The site on this target, a DUF4268 domain-containing protein, posed a problem of mixed chemistry. Aliphatic side chains lay among charged and polar ones, many of them on loops, so a binder had to cover nonpolar surface without depriving the neighbouring polar groups of water or partners. A series of variants of a helical, 87-residue minibinder was ranked against this site. Every structure was a prediction, and every statement about binding was inferred from those structures rather than measured.

Target sequence: MKDIKNIFQGLENKLRQSPWFEDDWQIYNRGAYLQLYKSNWHNQNQGGIHFETFIEAPQIKQKAFPVCMHAEEDCPSQAKFIQKFLEIESSRIDGWKGFKVSGKGYSICQRTLPLNYKNLEQRLLEEFNRLRQLESGVEQVLREL

Starting binder sequence: HQSPEEDRAEMAALQAELDVLFGKFAKLHAQYMAAKRELRALKKSGEGKNAKRIAEVEALIESLMNQKDPILIRMLNILMRQLEIQA

Backbone model:
């Protein structure tokens, strides 16, 4: 049986080995909760702009969990950031199979994966590589605020 | 190599354990969230003034995280075993 902690550790290792993973990228990994973000995304306390996957009690009950992007309370001008970010990136996100623009609160977009997915580490890597394409949109909006 | 009756018995035992773990995780999570709220309030009212209490609450948060993590991982492993039995 696969151990979800080992899956998330493998994911972190592969993300850190990616050619785009430079010094300003950060990972916060708690074994079943992982955030990927850049140092200037205001996420030092896990409450800023980040890409995220997590499995908590509700996800276990539903047998499904998200891969998502958030802009939380530490994001400067949070509501304006989300509005401007979606203006430039919503078409891209809409073109990604299974991803949905969330449109409310701190949640920007997400894709839901089943917990029984066979190659979960590789699937998560693919989804994070996809989310990473949003980096330039984040940087653009942060410069314009 | 389990019989259908053995599968049903294991499934029921796993579900019973999962339900207990869910209750434990929910209680720890509530305590964790309350500690995080207290930490924010302490920092807002003055980090120097509250330095000792801030350190105590930070240690509490770390302790709660350390208790939550193995429970969550065991719950995930139970769910994966249940899916394997159903396959």

In the starting model, the binder's second helix supplied most of the interface, including a salt bridge from D69 to target R30 and the packing of L76 against target I4 and I60. From the first helix, F22 reached target A57. Each mutant was built on and compared with the baseline, meaning the best design up to that point. All mutations were in the binder.

## Mutant 1: M75Q and N77Y

The pair M75Q and N77Y ranked worse than the starting design. On the second helix, M75 had lacked a steady partner, while N77 had brushed target residues M1 to I4. The mutant could not be placed on the target with confidence, so its contacts offered no explanation and neither mutation could be singled out.

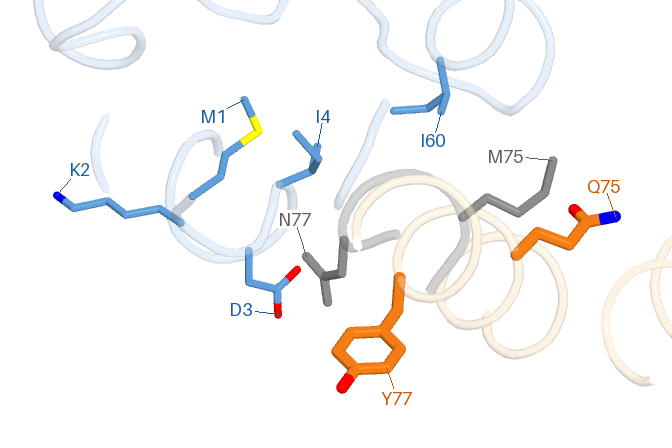
N77Y and M75Q are shown with old side chains in gray, new ones in orange, and target M1, K2, D3, I4 and I60 in blue. Throughout, dashed lines are the polar contacts of just the one model drawn; the text goes by what most predictions agree on, which may be fewer bonds.

## Mutant 2: R40K and L79V

Predicted binding was improved by R40K with L79V, and both were carried forward. Position 40, on the first helix, gave up only a marginal contact with target E73. The smaller V79 still met target I60, while binder F22 gained target I60 and K61, and binder D69 added packing against target R30. Valine may have allowed a closer approach, although it was not tested alone.

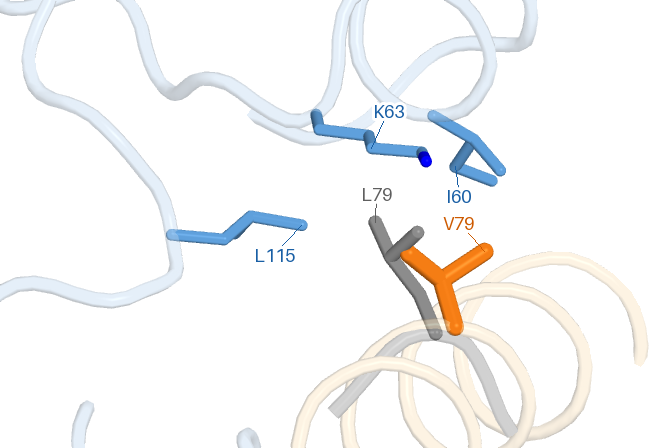
L79V is shown with target I60, K63 and L115.

## Mutant 3: L83S

L83S scored below the new baseline. Near the end of the second helix, leucine had rested against target N116, whereas serine held no steady contact, probably because it was too short. A new contact between binder E84 and target M1 did not compensate.

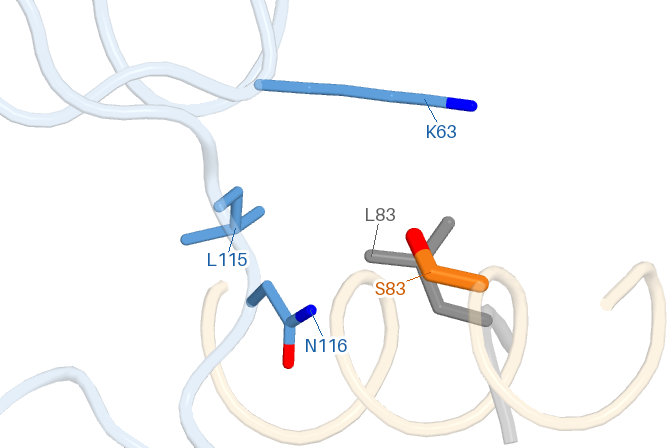
L83S is shown beside target K63, L115 and N116.

## Mutant 4: L72P

L72P was predicted to be damaging. Proline kept target E56 and exchanged target A32 for I55, but binder F22 lost target I60, and binder N77 lost its hold on target D3 and I4. Proline lacks the amide hydrogen used in helical hydrogen bonding, so these scattered losses may have reflected a distorted second helix.

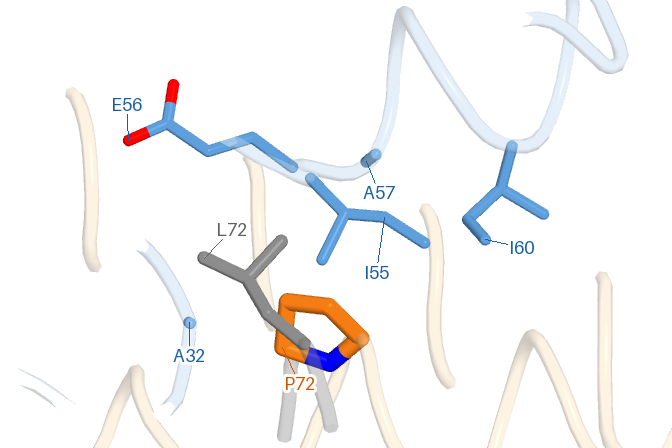
L72P is shown among target A32, I55, E56, A57 and I60.

## Mutant 5: F22I and L76F

Together, F22I and L76F left predicted binding essentially unchanged. Isoleucine only grazed target K61, where F22 had covered target A57, I60 and K61. At position 76, phenylalanine retained target I4 and I55, lost L115, and added D3 and I7. Gains and losses here and elsewhere may have cancelled, and the baseline was kept.

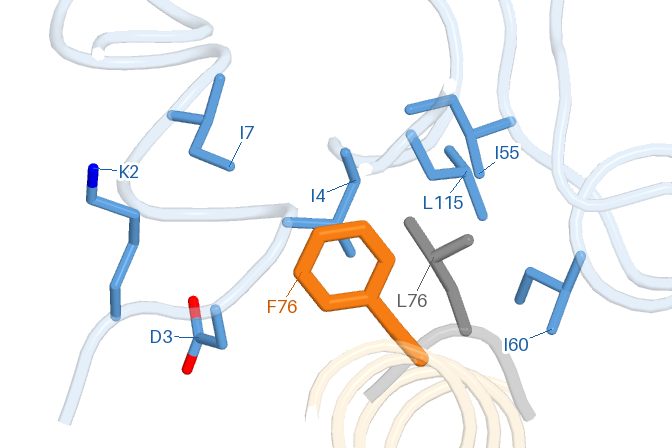
L76F is shown with target residues including D3, I4, I7, I55 and L115.

## Mutant 6: M75F

M75F was inferior by the score. Both side chains lay against target I60, but with the new ring present, binder F22 lost target A57, I60 and K61. The rigid, bulkier residue may have held the first helix away from that patch.

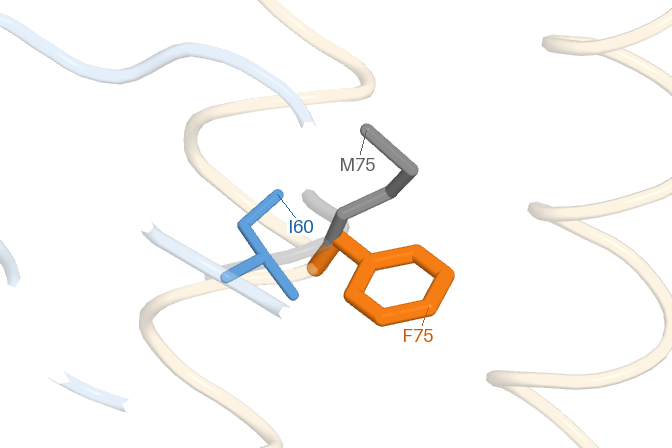
M75F is shown next to target I60.

## Mutant 7: F22E and N77D

Predicted binding was reduced by F22E with N77D. Glutamate abandoned the patch that F22 had covered. N77 had contacted target D3 and hydrogen-bonded to the backbone of target I4, whereas aspartate placed a negative charge beside that of D3. Repulsion was a plausible cause, though the two mutations were not separated.

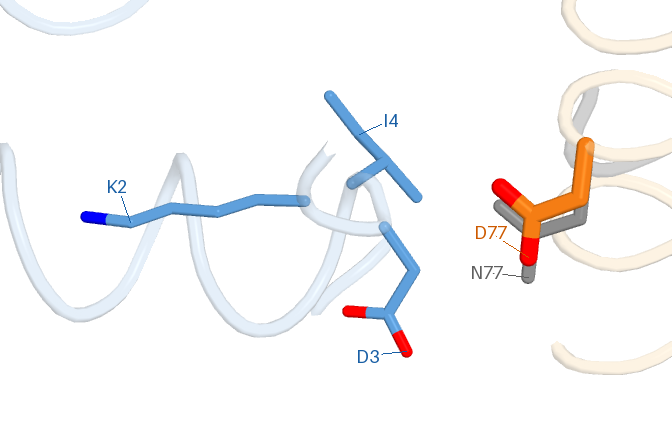
N77D is shown with target K2, D3 and I4.

## Mutant 8: L76G

L76G ranked far better and became the baseline. Leucine had packed against target I4, I55 and L115, while glycine made only glancing contact with target I4, I60 and L115. Binder M80 gained target L115, and binder I73 lost target I4. Removing bulk may have let the helix seat more comfortably, but the contacts alone did not explain so large a gain.

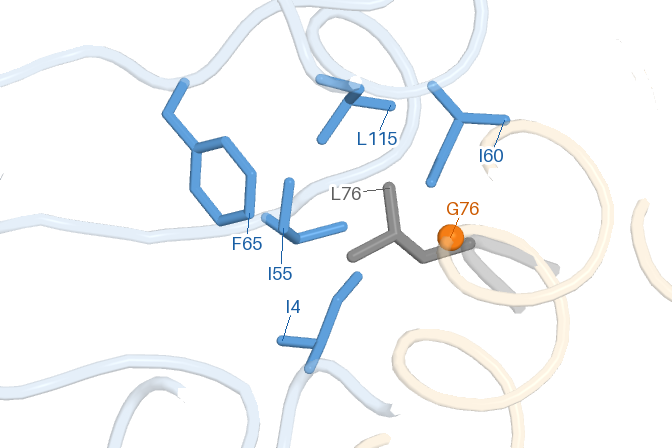
L76G is shown among target I4, I55, I60, F65 and L115.

## Mutant 9: E62D and I73P

The combination of E62D and I73P ranked worse. The shorter acid at position 62 lost its salt bridge to target R30, and binder M65 and N66 also lost contacts with that arginine. Proline kept target K5 but released G31 and A32. Either reduced reach or a disturbed helix could have been responsible.

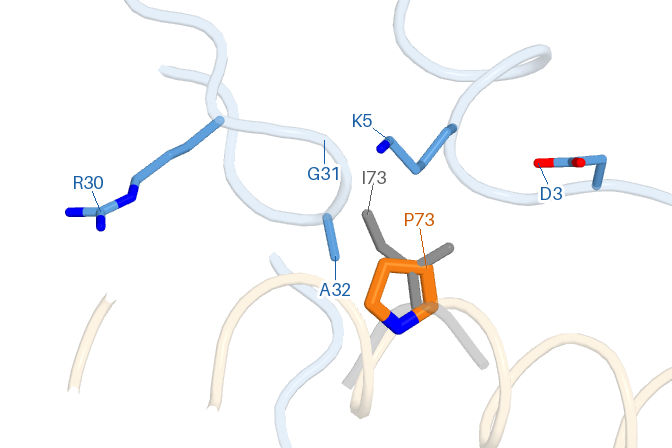
I73P is shown with target D3, K5, R30, G31 and A32.

## Mutant 10: N77S and M80L

N77S with M80L scored far below the baseline. Serine preserved the hydrogen bond to the backbone of target I4 but lost asparagine's packing and hydrogen bond with target D3. Leucine kept target I4 and L115 but, unlike methionine, missed K2. Both mutations thus loosened the modelled grip on the target's N-terminal segment, suggesting that it mattered greatly, although their shares of the loss were unknown.

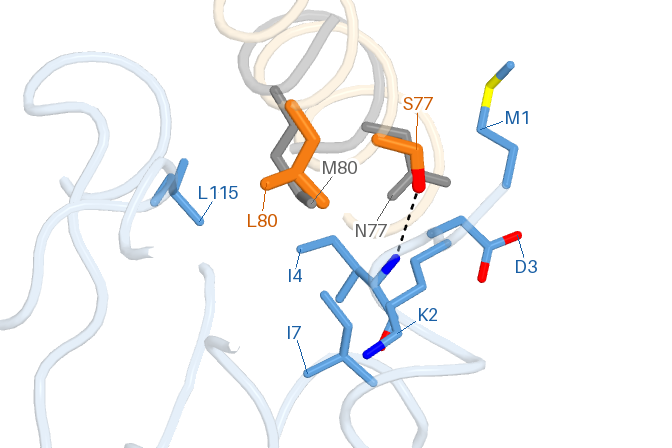
M80L and N77S are shown with target M1 to I4, I7 and L115.

## Mutant 11: M65Q and D69Q

M65Q and D69Q were predicted to be tolerated but were not retained. Q65 stayed against target R30 while losing target Q46. Q69 gave up the salt bridge to R30, yet packed against target R30 and Y33 and hydrogen-bonded to the backbone of target A32. Neutral interactions apparently substituted for the charge pair.

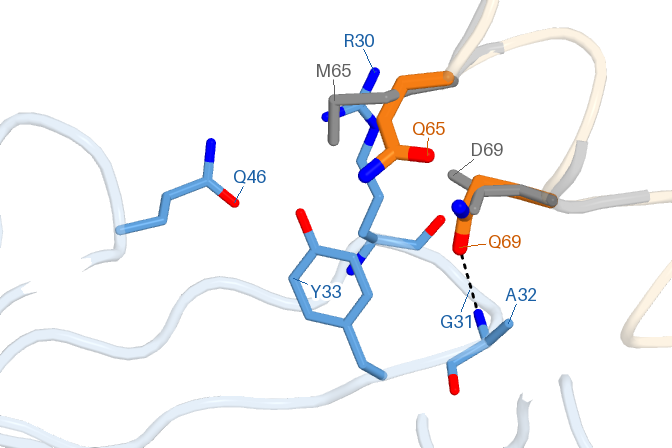
D69Q and M65Q are shown with target R30 to Y33 and Q46.

## Mutant 12: F25H and G76A

F25H with G76A was superior by the score, and both entered the baseline. On the first helix, histidine replaced packing against target A57 with a hydrogen bond to target E56, which also gained a salt bridge from binder K68. Alanine restored packing against target I4 and I55 with little bulk, and it generally favors a helix more than glycine does. Either mutation could have supplied the benefit.

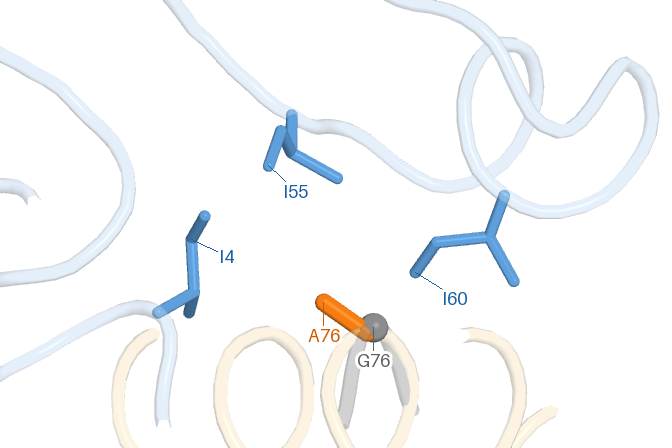
G76A is shown beside target I4, I55 and I60.

## Mutant 13: M65Q and L83Q

M65Q with L83Q ranked about level with the baseline, which stood. Q65 maintained the contact with target R30, and Q83 kept target N116 while losing K63. Set against the earlier serine, this suggested that reach mattered more than hydrophobicity at position 83.

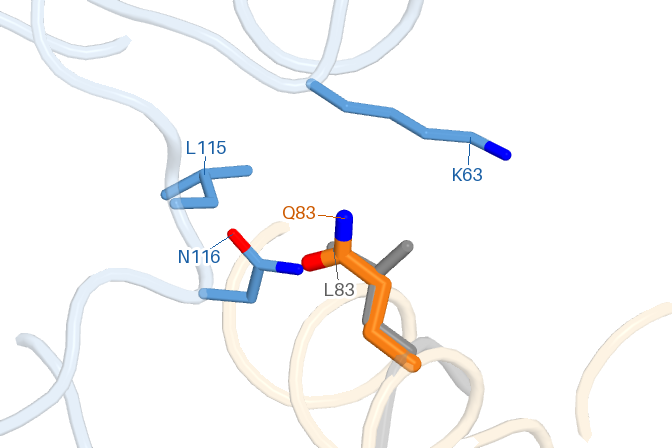
L83Q is shown with target K63, L115 and N116.

## Mutant 14: L72Y

Predicted binding was unchanged by L72Y, which was not adopted. Tyrosine kept target E56 and added A57, but binder F22 lost A57, and binder H25 and K68 lost their polar bonds to E56. The ring appeared to gain contact at its neighbours' expense.

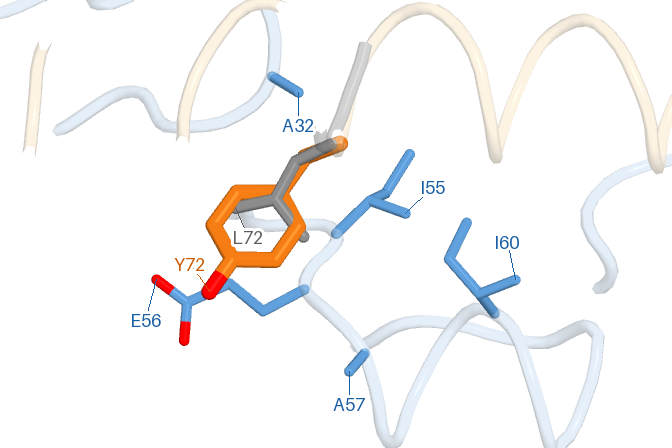
L72Y is shown among target A32, I55, E56, A57 and I60.

## Mutant 15: E62Y and K68I

E62Y with K68I scored about the same as the baseline and was set aside. The respective salt bridges to target R30 and E56 disappeared, and neither new residue found a steady partner. These charge pairs may have contributed little overall, as is common where water competes for the charges.

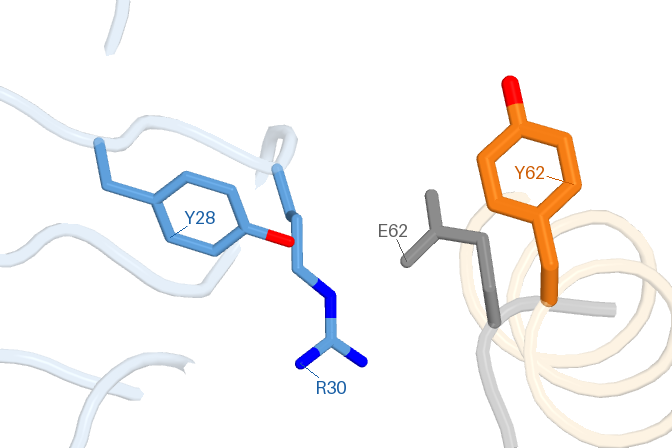
E62Y is shown with target Y28 and R30.

## Mutant 16: M75S

M75S was predicted to be tolerated, without displacing the baseline. Serine still contacted target I60, which binder V79 now also reached, although binder F22 lost target A57 and binder A76 lost target I55. Position 75 seemed to accept a smaller residue more readily than an aromatic one.

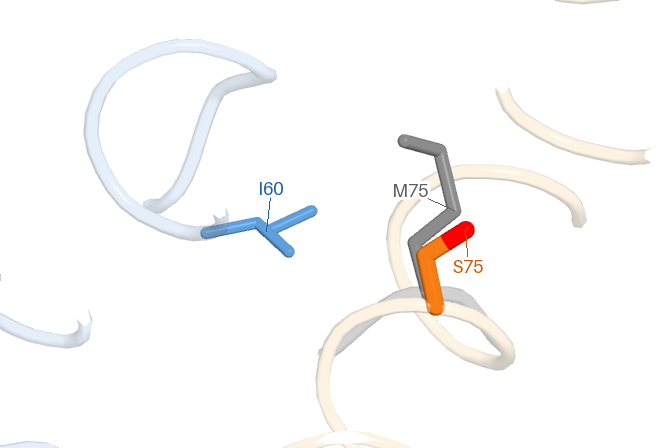
M75S is shown next to target I60.

## Mutant 17: F22L and D69M

F22L and D69M together left predicted binding unchanged, and neither was kept. Leucine only skimmed target A57, I60 and K61, where phenylalanine had packed. M69 lost the salt bridge but lay against target R30 and Y33, again suggesting that position 69 did not need a charge.

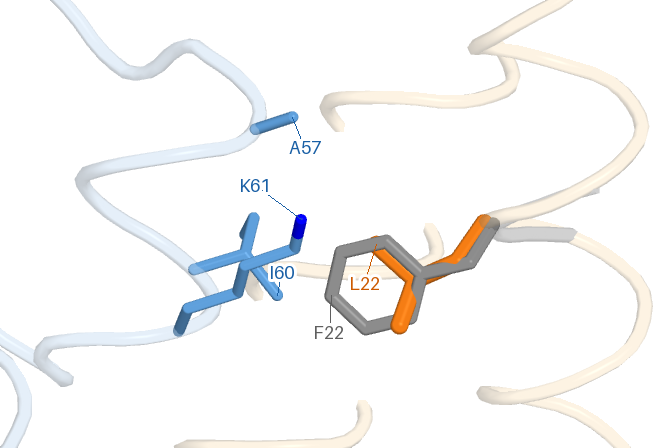
F22L is shown with target A57, I60 and K61.

## Mutant 18: F22R and I73Q

The mutant carrying F22R and I73Q ranked alongside the baseline and did not replace it. Arginine lost the packing that F22 had provided. Glutamine preserved isoleucine's contacts with target I4, K5 and G31 and added a hydrogen bond to the backbone of target R30, which may have offset that loss.

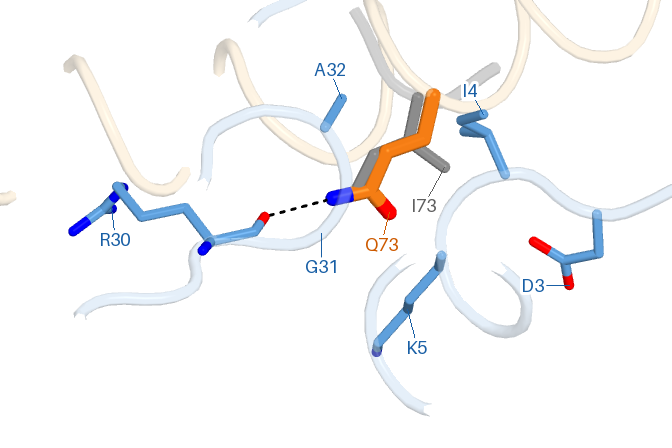
I73Q is shown with target D3 to K5 and R30 to A32.

## Mutant 19: E58D

E58D was predicted to be tolerated and was not carried forward. Neither acid at this second-helix position made steady contact with the target, consistent with a location outside the interface.

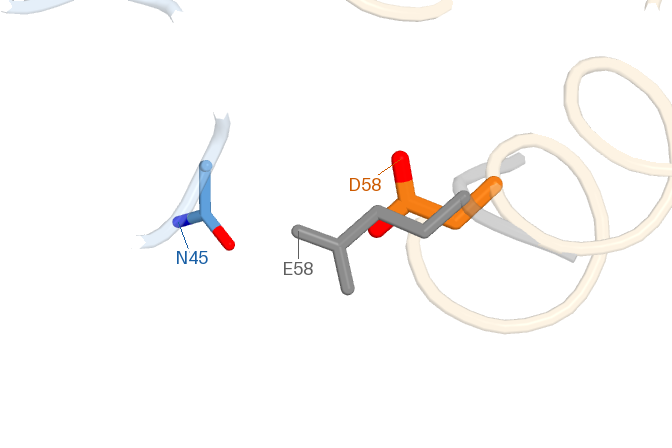
E58D is shown with target N45.

## The design and its interface

The best design overall was mutant 12, which ranked far better than the start and differed from it by F25H, R40K, L76A and L79V. Its interface was predicted with confidence.

Final binder sequence: HQSPEEDRAEMAALQAELDVLFGKHAKLHAQYMAAKRELKALKKSGEGKNAKRIAEVEALIESLMNQKDPILIRMANIVMRQLEIQA

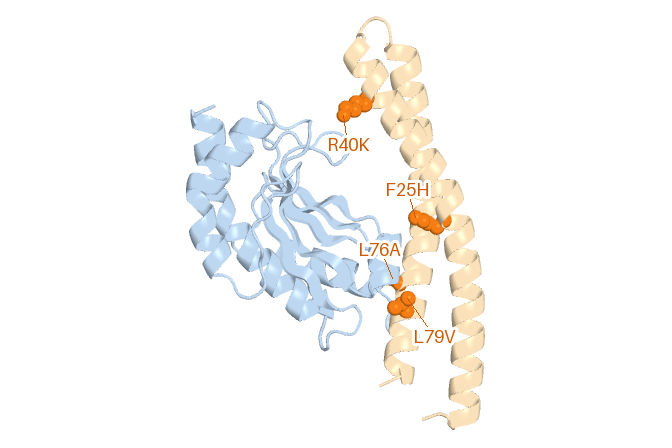
The whole final complex is shown with the target in pale blue, the binder in pale orange, and side chains that differ from the start as orange spheres.

The predictions favored an unbroken helix lying against the target's N-terminal segment and the adjoining aliphatic surface. The clearest preference was for a small residue at binder position 76, facing target I4 and I55: glycine alone gave a large predicted gain over leucine, and alanine featured in the best design. Nearby, they favored N77, a neutral amide bonding to target D3 and the I4 backbone, together with the long, flexible M80 across target K2, I4 and L115. Position 83 was best served by a side chain long enough to reach target N116. Binder V79, and H25 directed at target E56, were also favored, though each only as part of a pair.

The contacts around target R30 were more permissive, and the salt bridges from binder positions 62, 68 and 69 could be given up in paired mutants at no evident cost, as could the ring of F22. The predictions disfavored proline within the second helix, phenylalanine at position 75 and serine at position 83. They also disfavored every mutant that replaced N77, including one that set an acid beside target D3, although each of these carried a second mutation.